User: The target is a RidA family protein from Alphaproteobacteria, and the binder is a nanobody.

Target sequence: MPDDERVKALFTEWGFSDAVVTGDTVYLSGVVAALRPGETDLKLAYTRAMDRLGIILGRAGVTWDDVVEMTTYHTDIPGQMPTFKEVKHLYVKAPFPAWTAIGITRLVPDNGITEIKLVAKLPKKKDGSGTP

Starting nanobody: QVQLQESGGGLVEAGGSLRLSCLGSGLIASLDGMGWFRQAPGKEREFVASIEFLNGATNYADSVKGRFTISRDNAKNTVYLQMSSLKPEDTAVYYCAGFPYFEDTVWGQGTQVTVSS

Backbone model:
């Protein structure tokens, strides 16, 4: 299958989109950072999730700099937050998005540690070519 | 749903080489990577090697570093484990694993590798 058709089949099976654009706002579905079997280094899980989010942002025509809101759902804030902040600093730069972090009991995959939800804004046209 | 099929197992003399293949089918776009695990009789399944699909990064268990190489053929949705300098301790059932980014790990049925003295 072509990559676009495979991606559509994935969305149909689970009933969601990677991102939804309405007006000038991009709503991303949450991405779960998960440890793989036997994996103990949280940085690996977080890096994979942030890289995936970067791809989704790019497909929607935005970058990390266009993110205005981040919500994160953690299964163990005391054990996870120091590493999450370290990895987040590699992708999220000033001026920073609004950020809410909250603790939860579990995520869909058993090995999920954090789910990351983003909202971004499409850049406005710079030249003012008659756009409202 | 993702399905994984291993091939390439068999009997090989110590010091020899073998290449395992894992063919993925179904919703392969849901995978962030794939890997190999192995289970010897009476032991727990252990990590062998993995490859990230996004950037091609690889990781290996200490016991196989320098002897095993994981690689991917992007055009065929196939991941390989090239095993060299094989030892009797490498005898195990080798399982292919797929790592979905929002589901639990998907496992193949396994392929037997037997390394004789």
């Amino acid at each position: 299958m072509p990559d676009d058709e495979r991606v559509k089949a994935l969305f149909t099976e689970w009933g969601f989109s990677d991102a939804v654009v309405t007006g000038d706002t991009v709503y991303l579905s949450g991405v779960v950072a998960a440890l793989r079997p036997g994996e103990t280094d949280l940085k690996l899980a977080y890096t994979r999730a942030m890289d995936r989010l970067g791809i989704i942002l790019g497909r929607a025509g935005v970058t990390w700099d266009d993110v205005v809101e981040m919500t994160t759902y953690h299964t163990d804030i005391p054990g996870q937050m120091p590493t999450f902040k370290e990895v987040k600093h590699l992708y999220v730069k000033a001026p920073f998005p609004a950020w809410t972090a909250i603790g939860i009991t579990r995520l869909v995959p058993d090995n999920g540690i954090t789910e990351i939800k983003l909202v971004a804004k499409l850049p406005k046209k710079k030249d003012g070519s008659g756009t409202p | 749903q993702v399905q994984l099929q291993e091939s390439g197992g068999g009997l090989v003399e110590a010091g020899g080489s073998l290449r395992l293949s894992c063919l993925g089918s179904g919703l392969i776009a849901s995978l962030d990577g794939m890997g190999w695990f192995r289970q010897a009789p009476g032991k727990e399944r252990e990590f062998v090697a993995s490859i990230e699909f996004l950037n091609g990064a690889t990781n290996y268990a200490d016991s196989v570093k320098g002897r095993f190489t994981i690689s991917r053929d992007n055009a065929k949705n196939t991941v390989y484990l090239q095993m060299s300098s094989l030892k009797p301790e490498d005898t195990a059932v080798y399982y292919c694993a797929g790592f979905p980014y929002f589901e639990d790990t998907v496992w193949g049925q396994g392929t037997q590798v037997t390394v004789s003295s």

How does it sit?

Model: Structures and outcomes here are model predictions, not binding measurements. Numbering runs sequentially along each chain, not by an antibody scheme.

CDR1 lies against the target helix bearing Arg6, Leu10 and Glu13, while CDR3's Phe102 meets target Leu10, Trp14 and Phe16. Binder Asp32 pairs with target Arg52, and binder Glu52 with target Arg36 and Arg48. Binder Phe37, Phe99, Thr105 and Trp107 gather around target Pro37, in a loop.

User: Does p.Phe99Tyr/p.Phe102Gly enhance binding?

Model: No, predicted binding is unaltered, so the starting design remains the parent. In CDR3, Tyr99 keeps target Arg36 but loses Pro37, and glycine gives up the hydrophobic patch of target Leu10, Trp14 and Phe16. The contacts don't explain why this costs so little.

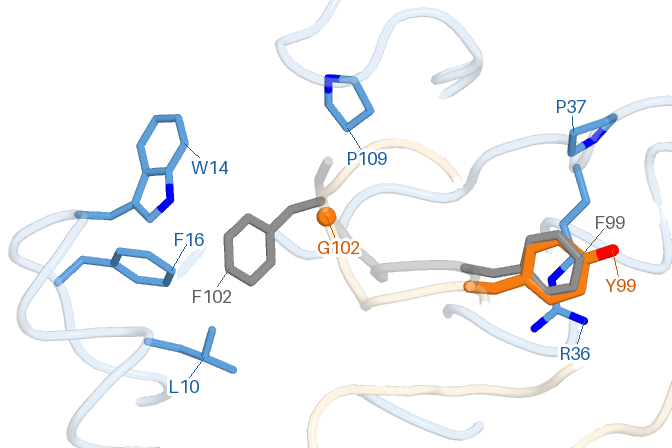
Close-up of p.Phe99Tyr/p.Phe102Gly near target Trp14 and Pro37, with old side chains gray, new ones orange and target residues blue. In every panel, a dashed line is a polar contact in that particular model; the text goes by what most predictions agree on, which may be fewer bonds.

User: What outcome is expected for p.Tyr101Arg/p.Phe102Ile?

Model: Likely improved binding, and this candidate becomes the parent. Like the tyrosine, Arg101 in CDR3 rests against target Arg52, now despite a like charge, and it adds a salt bridge to target Asp18. Ile102 keeps phenylalanine's hydrophobic partners. The bridge plausibly helps, though neither mutation is isolated.

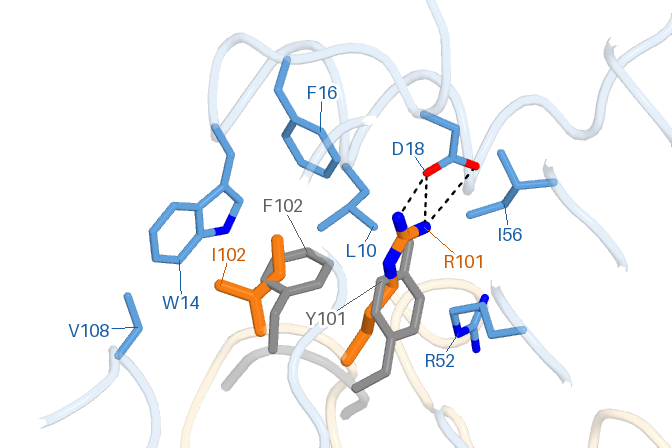
p.Tyr101Arg/p.Phe102Ile with target Trp14, Asp18 and Arg52.

User: Is p.Ser50Glu/p.Asp104Asn tolerated without loss of affinity?

Model: Yes, predicted affinity even improves, and both mutations carry forward. CDR2's Ser50 has no steady contact, whereas glutamate pairs with target Arg36, albeit near target Glu39. In CDR3, Asn104 removes a like charge beside target Asp110, keeping the hydrogen bond to its backbone and adding one to its side chain.

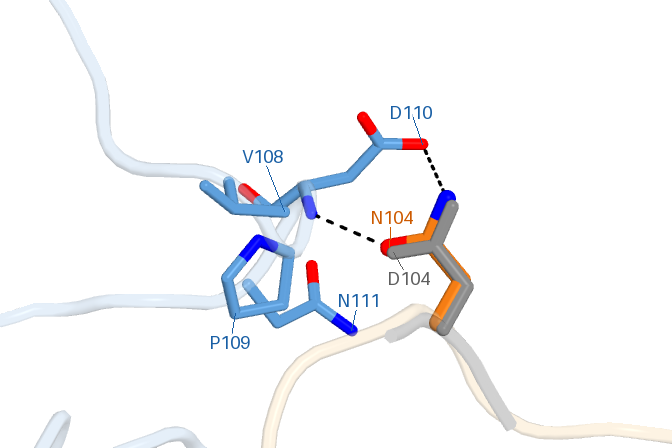
p.Asp104Asn beside target Pro109 and Asp110.

User: Is p.Ile102Pro/p.Glu103Asn an upgrade?

Model: No, a predicted downgrade. Pro102 still touches target Trp14 and Val108 but loses Leu10 and Phe16. Asn103 stays against Trp14 and removes a like charge near target Glu13. Proline may distort CDR3, since lost contacts alone cost little in the Gly102 candidate.

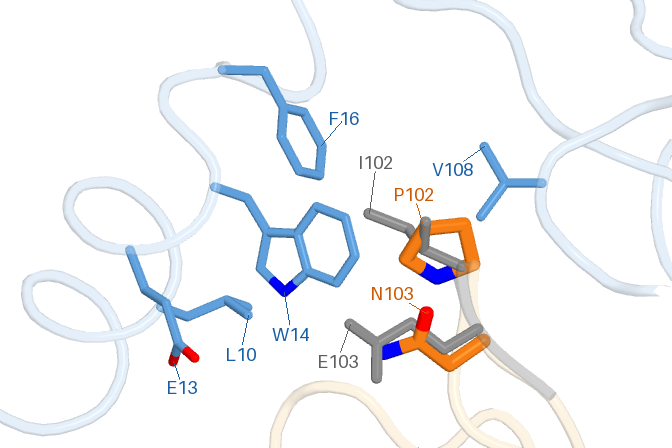
p.Ile102Pro/p.Glu103Asn with target Leu10, Trp14 and Phe16.

User: What's the verdict on p.Ala29Gly/p.Asn104Asp?

Model: Neutral: modelled binding is about the same, and the parent stays. CDR1's Ala29 rests against target Arg6, which glycine only grazes. Asp104 restores the like charge beside target Asp110 and keeps the backbone hydrogen bond but not the side-chain one. Either asparagine matters little or the mutations offset each other.

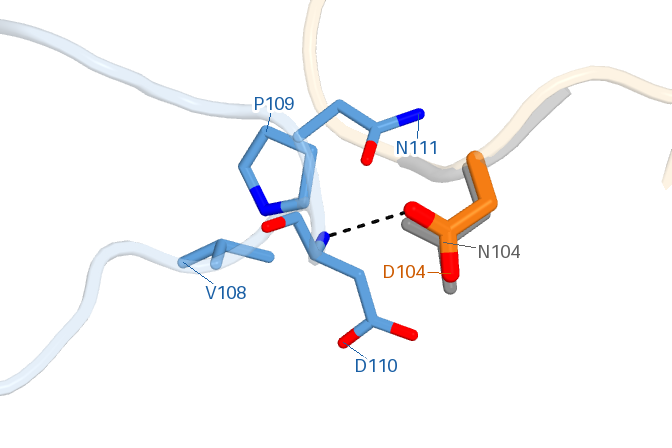
p.Asn104Asp next to target Asp110.

User: True or false: p.Leu27Tyr/p.Ser30Asn would favor binding.

Model: False; predicted binding is essentially unaffected, so neither is kept. Tyr27 retains leucine's contact with target Ala9 and adds Glu13, while Asn30 settles against target Leu10, which serine only skims. Extra CDR1 contact along this helix brings no evident reward.

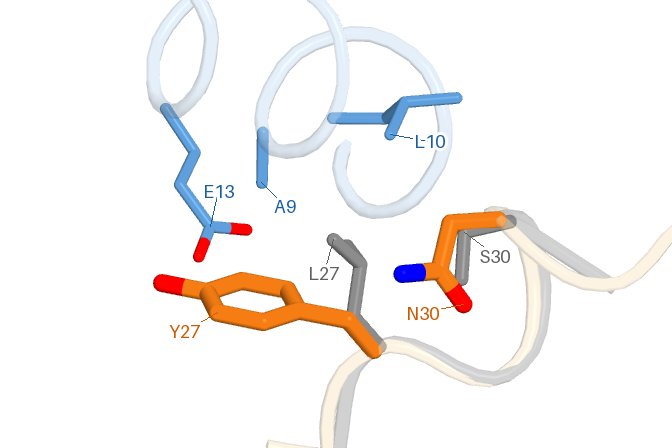
p.Leu27Tyr/p.Ser30Asn along target Ala9, Leu10 and Glu13.

User: Does p.Ala29Gly/p.Asp32Gln strengthen binding?

Model: Yes, predicted binding strengthens, making this the parent. In CDR1, Gln32 trades aspartate's salt bridge with target Arg52 for a hydrogen bond. Gly29 largely lets go of target Arg6, which binder Ile28 now meets. Glycine may let the loop resettle, but it brings no net gain alongside Asp104, so credit stays with the pair.

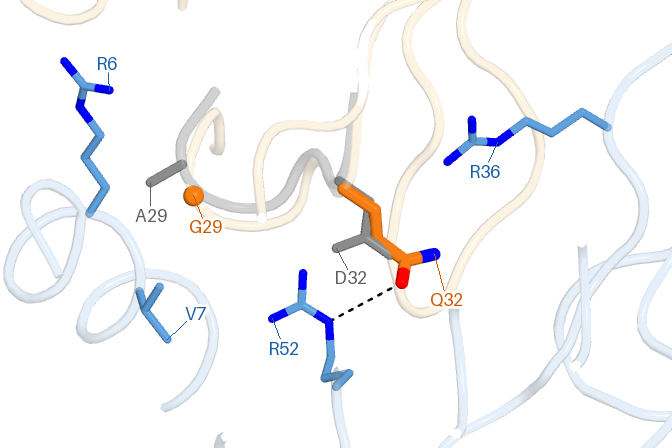
p.Ala29Gly/p.Asp32Gln with target Arg6, Val7 and Arg52.

User: What is the expected outcome of p.Gly33Asn/p.Glu50Arg?

Model: Likely severely impaired binding. The model cannot place this candidate reliably, so its contacts are unknown. In the parent, CDR1's Gly33 makes no steady contact and Glu50 pairs with target Arg36. Arginine could repel that partner, and asparagine could crowd the space glycine leaves.

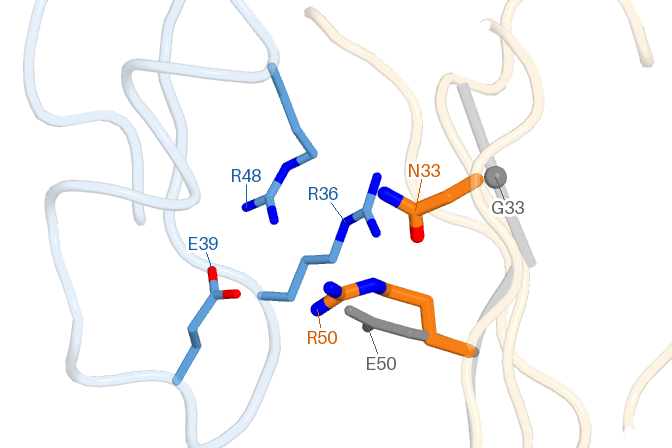
p.Gly33Asn/p.Glu50Arg laid onto the parent's pose, near target Arg36, Glu39 and Arg48.

User: Is p.Arg101Leu/p.Ile102Phe tolerated?

Model: No, predicted affinity drops. Leu101 keeps target Arg52 but loses Leu10 and the Asp18 salt bridge. Phe102 holds target Trp14 and Phe16 but not Val108, and binder Gln32 loses its hydrogen bond. An uncharged side chain may serve Asp18 poorly.

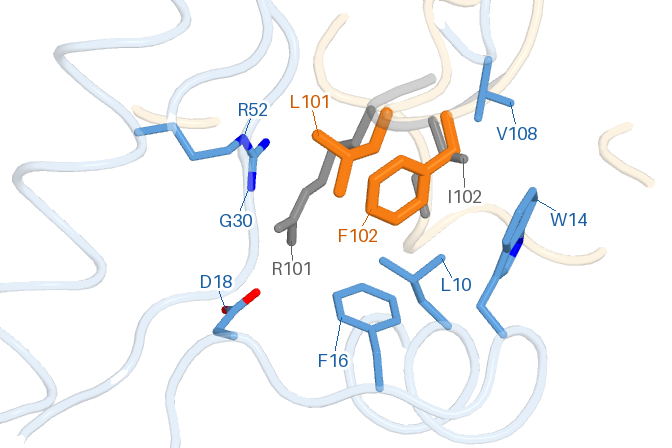
p.Arg101Leu/p.Ile102Phe among target Phe16, Asp18, Arg52 and Val108.

User: Would p.Ser30Val/p.Asn104Arg be an upgrade?

Model: No, a large predicted downgrade. Val30 gains contact with target Leu10, and Arg104 forms a salt bridge with target Asp110, but both of asparagine's hydrogen bonds go. Binder Leu27 and Ile28 also lose helix contacts. A shorter side chain may fit the Asp110 loop better, or valine may displace CDR1.

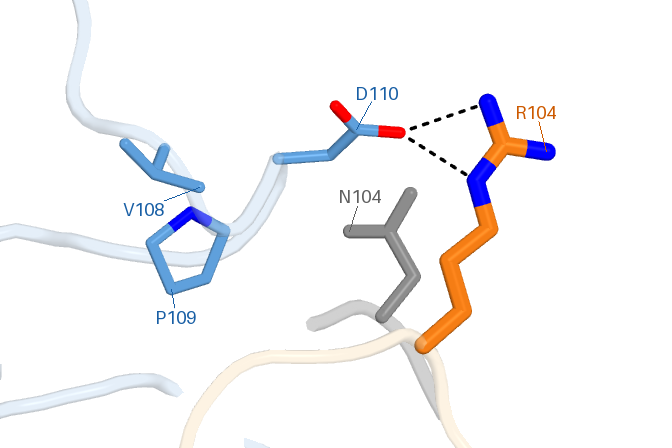
p.Asn104Arg by target Val108, Pro109 and Asp110.

User: And the verdict on p.Glu52Asp/p.Phe99Trp?

Model: Strongly unfavorable, with much weaker predicted binding. The binder's shorter Asp52 still pairs with target Arg36 but no longer reaches Arg48. Trp99 keeps phenylalanine's partners, target Arg36 and Pro37, though its bulk may shift the binder. These modest contact changes don't fully explain the drop.

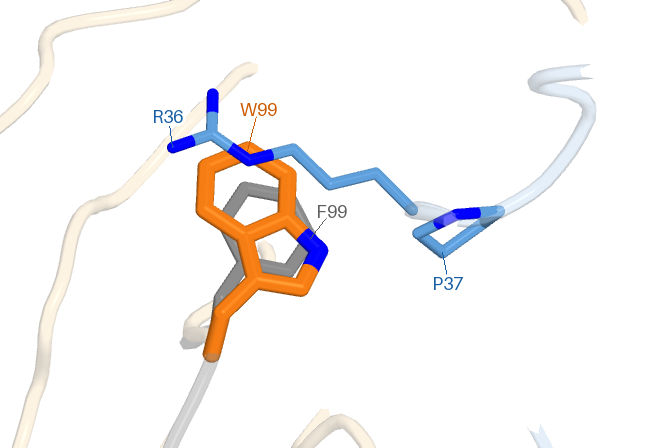
p.Phe99Trp against target Arg36 and Pro37.

User: True or false: p.Gly29Ser/p.Asn55Lys would favor binding.

Model: False; it is predicted to disfavor binding strongly. CDR2's Asn55 only brushes target Asp51, whereas lysine forms a salt bridge with it. Ser29, like glycine, just grazes the helix, but binder Ile28 loses target Arg6 and binder Leu27 loses target Glu13. A disturbed CDR1 may outweigh the new bridge.

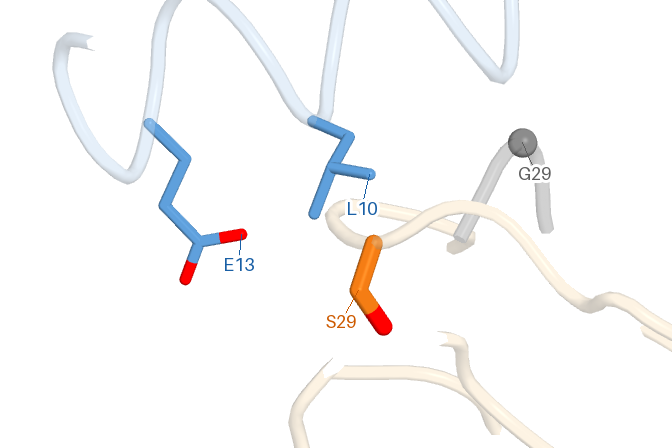
p.Gly29Ser near target Leu10 and Glu13, with the parent laid onto the new pose.

User: Does p.Leu27Glu/p.Gly29Pro enhance binding?

Model: No, it reduces predicted binding. Leu27 lies across target Ala9, Leu10 and Glu13; glutamate gives up that packing and puts a like charge near Glu13. Pro29 touches Leu10, but binder Ile28 and Gln32 lose their partners. Both repulsion and a stiffer loop could contribute.

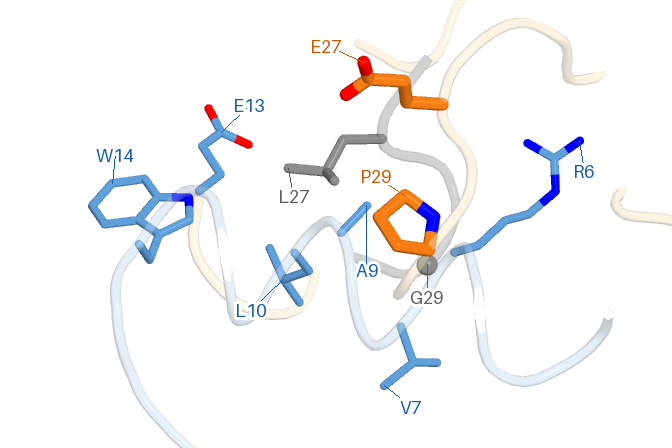
p.Leu27Glu/p.Gly29Pro along target Arg6, Leu10 and Glu13.

User: What should be expected from p.Gly29Gln/p.Arg101Asp?

Model: Likely much weaker binding than the parent's. Gln29 takes over target Arg6 from binder Ile28. Asp101 pairs with target Arg52 but abandons Asp18 and Leu10, and binder Gln32 loses its bond to Arg52. Pairing with Arg52 seems a poor substitute, though Gln29 may share the blame.

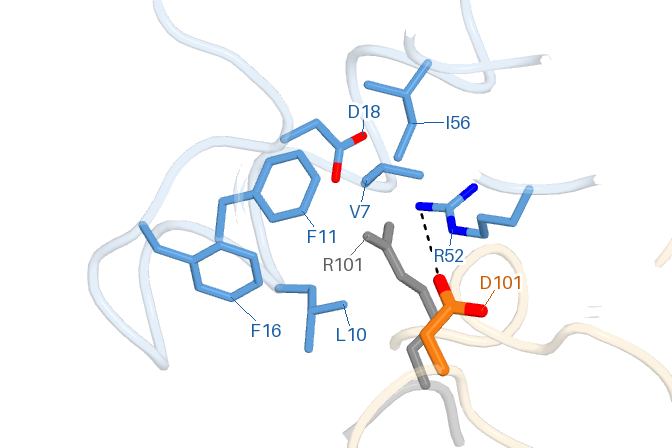
p.Arg101Asp with target Leu10, Asp18 and Arg52.

User: Is p.Glu50Ser/p.Arg101Ile tolerated without losing affinity?

Model: No, modelled affinity falls. Ser50 only skims target Arg36, and Ile101 keeps target Leu10 and Arg52 but cannot pair with Asp18. Losing both salt bridges probably outweighs relief from the like charges near target Glu39 and Arg52.

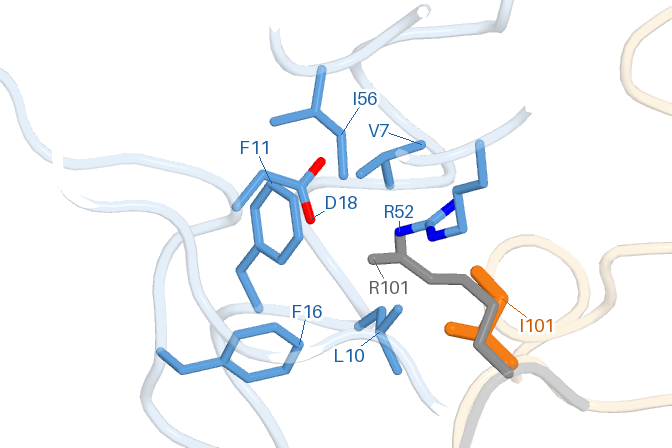
p.Arg101Ile among target Leu10, Asp18 and Arg52.

User: Is p.Gly33Ser/p.Phe99Tyr an upgrade?

Model: No, a steep predicted downgrade. Ser33 adds a hydrogen bond to target Arg36, and Tyr99 retains both Arg36 and Pro37, while binder Arg101 leaves target Arg52. Tyr99 appears earlier without net harm, and both candidates replacing Gly33 fare badly, hinting that position 33 has little room.

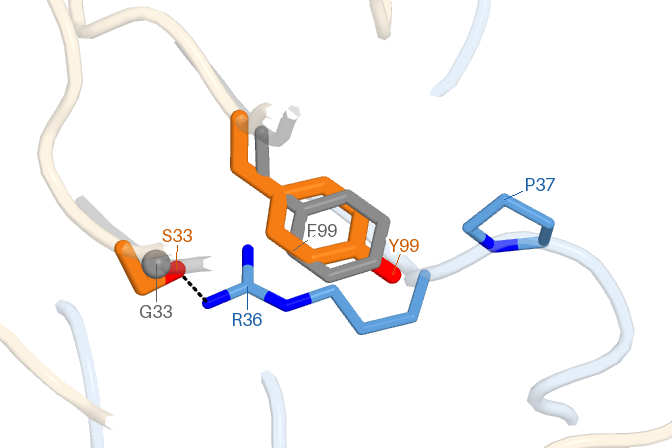
p.Gly33Ser/p.Phe99Tyr near target Arg36 and Pro37.

User: Which design is best overall?

Model: The one carrying p.Ala29Gly/p.Asp32Gln/p.Ser50Glu/p.Tyr101Arg/p.Phe102Ile/p.Asp104Asn. It is predicted to bind far better than the start, with a confidently modelled interface.

Final sequence: QVQLQESGGGLVEAGGSLRLSCLGSGLIGSLQGMGWFRQAPGKEREFVAEIEFLNGATNYADSVKGRFTISRDNAKNTVYLQMSSLKPEDTAVYYCAGFPRIENTVWGQGTQVTVSS

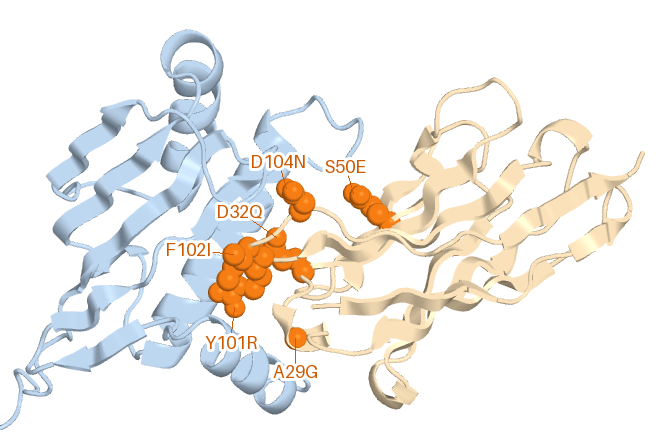
The final complex, with the target pale blue, the binder pale orange and side chains differing from the start as orange spheres.

User: What does this target want from a binder?

Model: The predictions favor glutamates at binder positions 50 and 52 facing target Arg36, and arginine at 101 reaching target Asp18. They favor Ile102 against target Trp14, Phe16 and Val108, and Phe99 with the framework aromatics around target Pro37. Gln32 suits target Arg52, while Asn104, or perhaps aspartate, suits the Asp110 backbone. Along the target's Arg6 helix, they favor nonpolar Leu27 and Ile28 beside Gly29.

Because mutations come in pairs, individual blame is uncertain, but the predictions argue against replacing Gly33, Arg101 or the parent's Gly29. Also suspect are arginine at 50 or 104, glutamate at 27, aspartate at 52, tryptophan at 99 and proline at 102. A new salt bridge is no guarantee of a predicted gain when existing contacts are lost with it.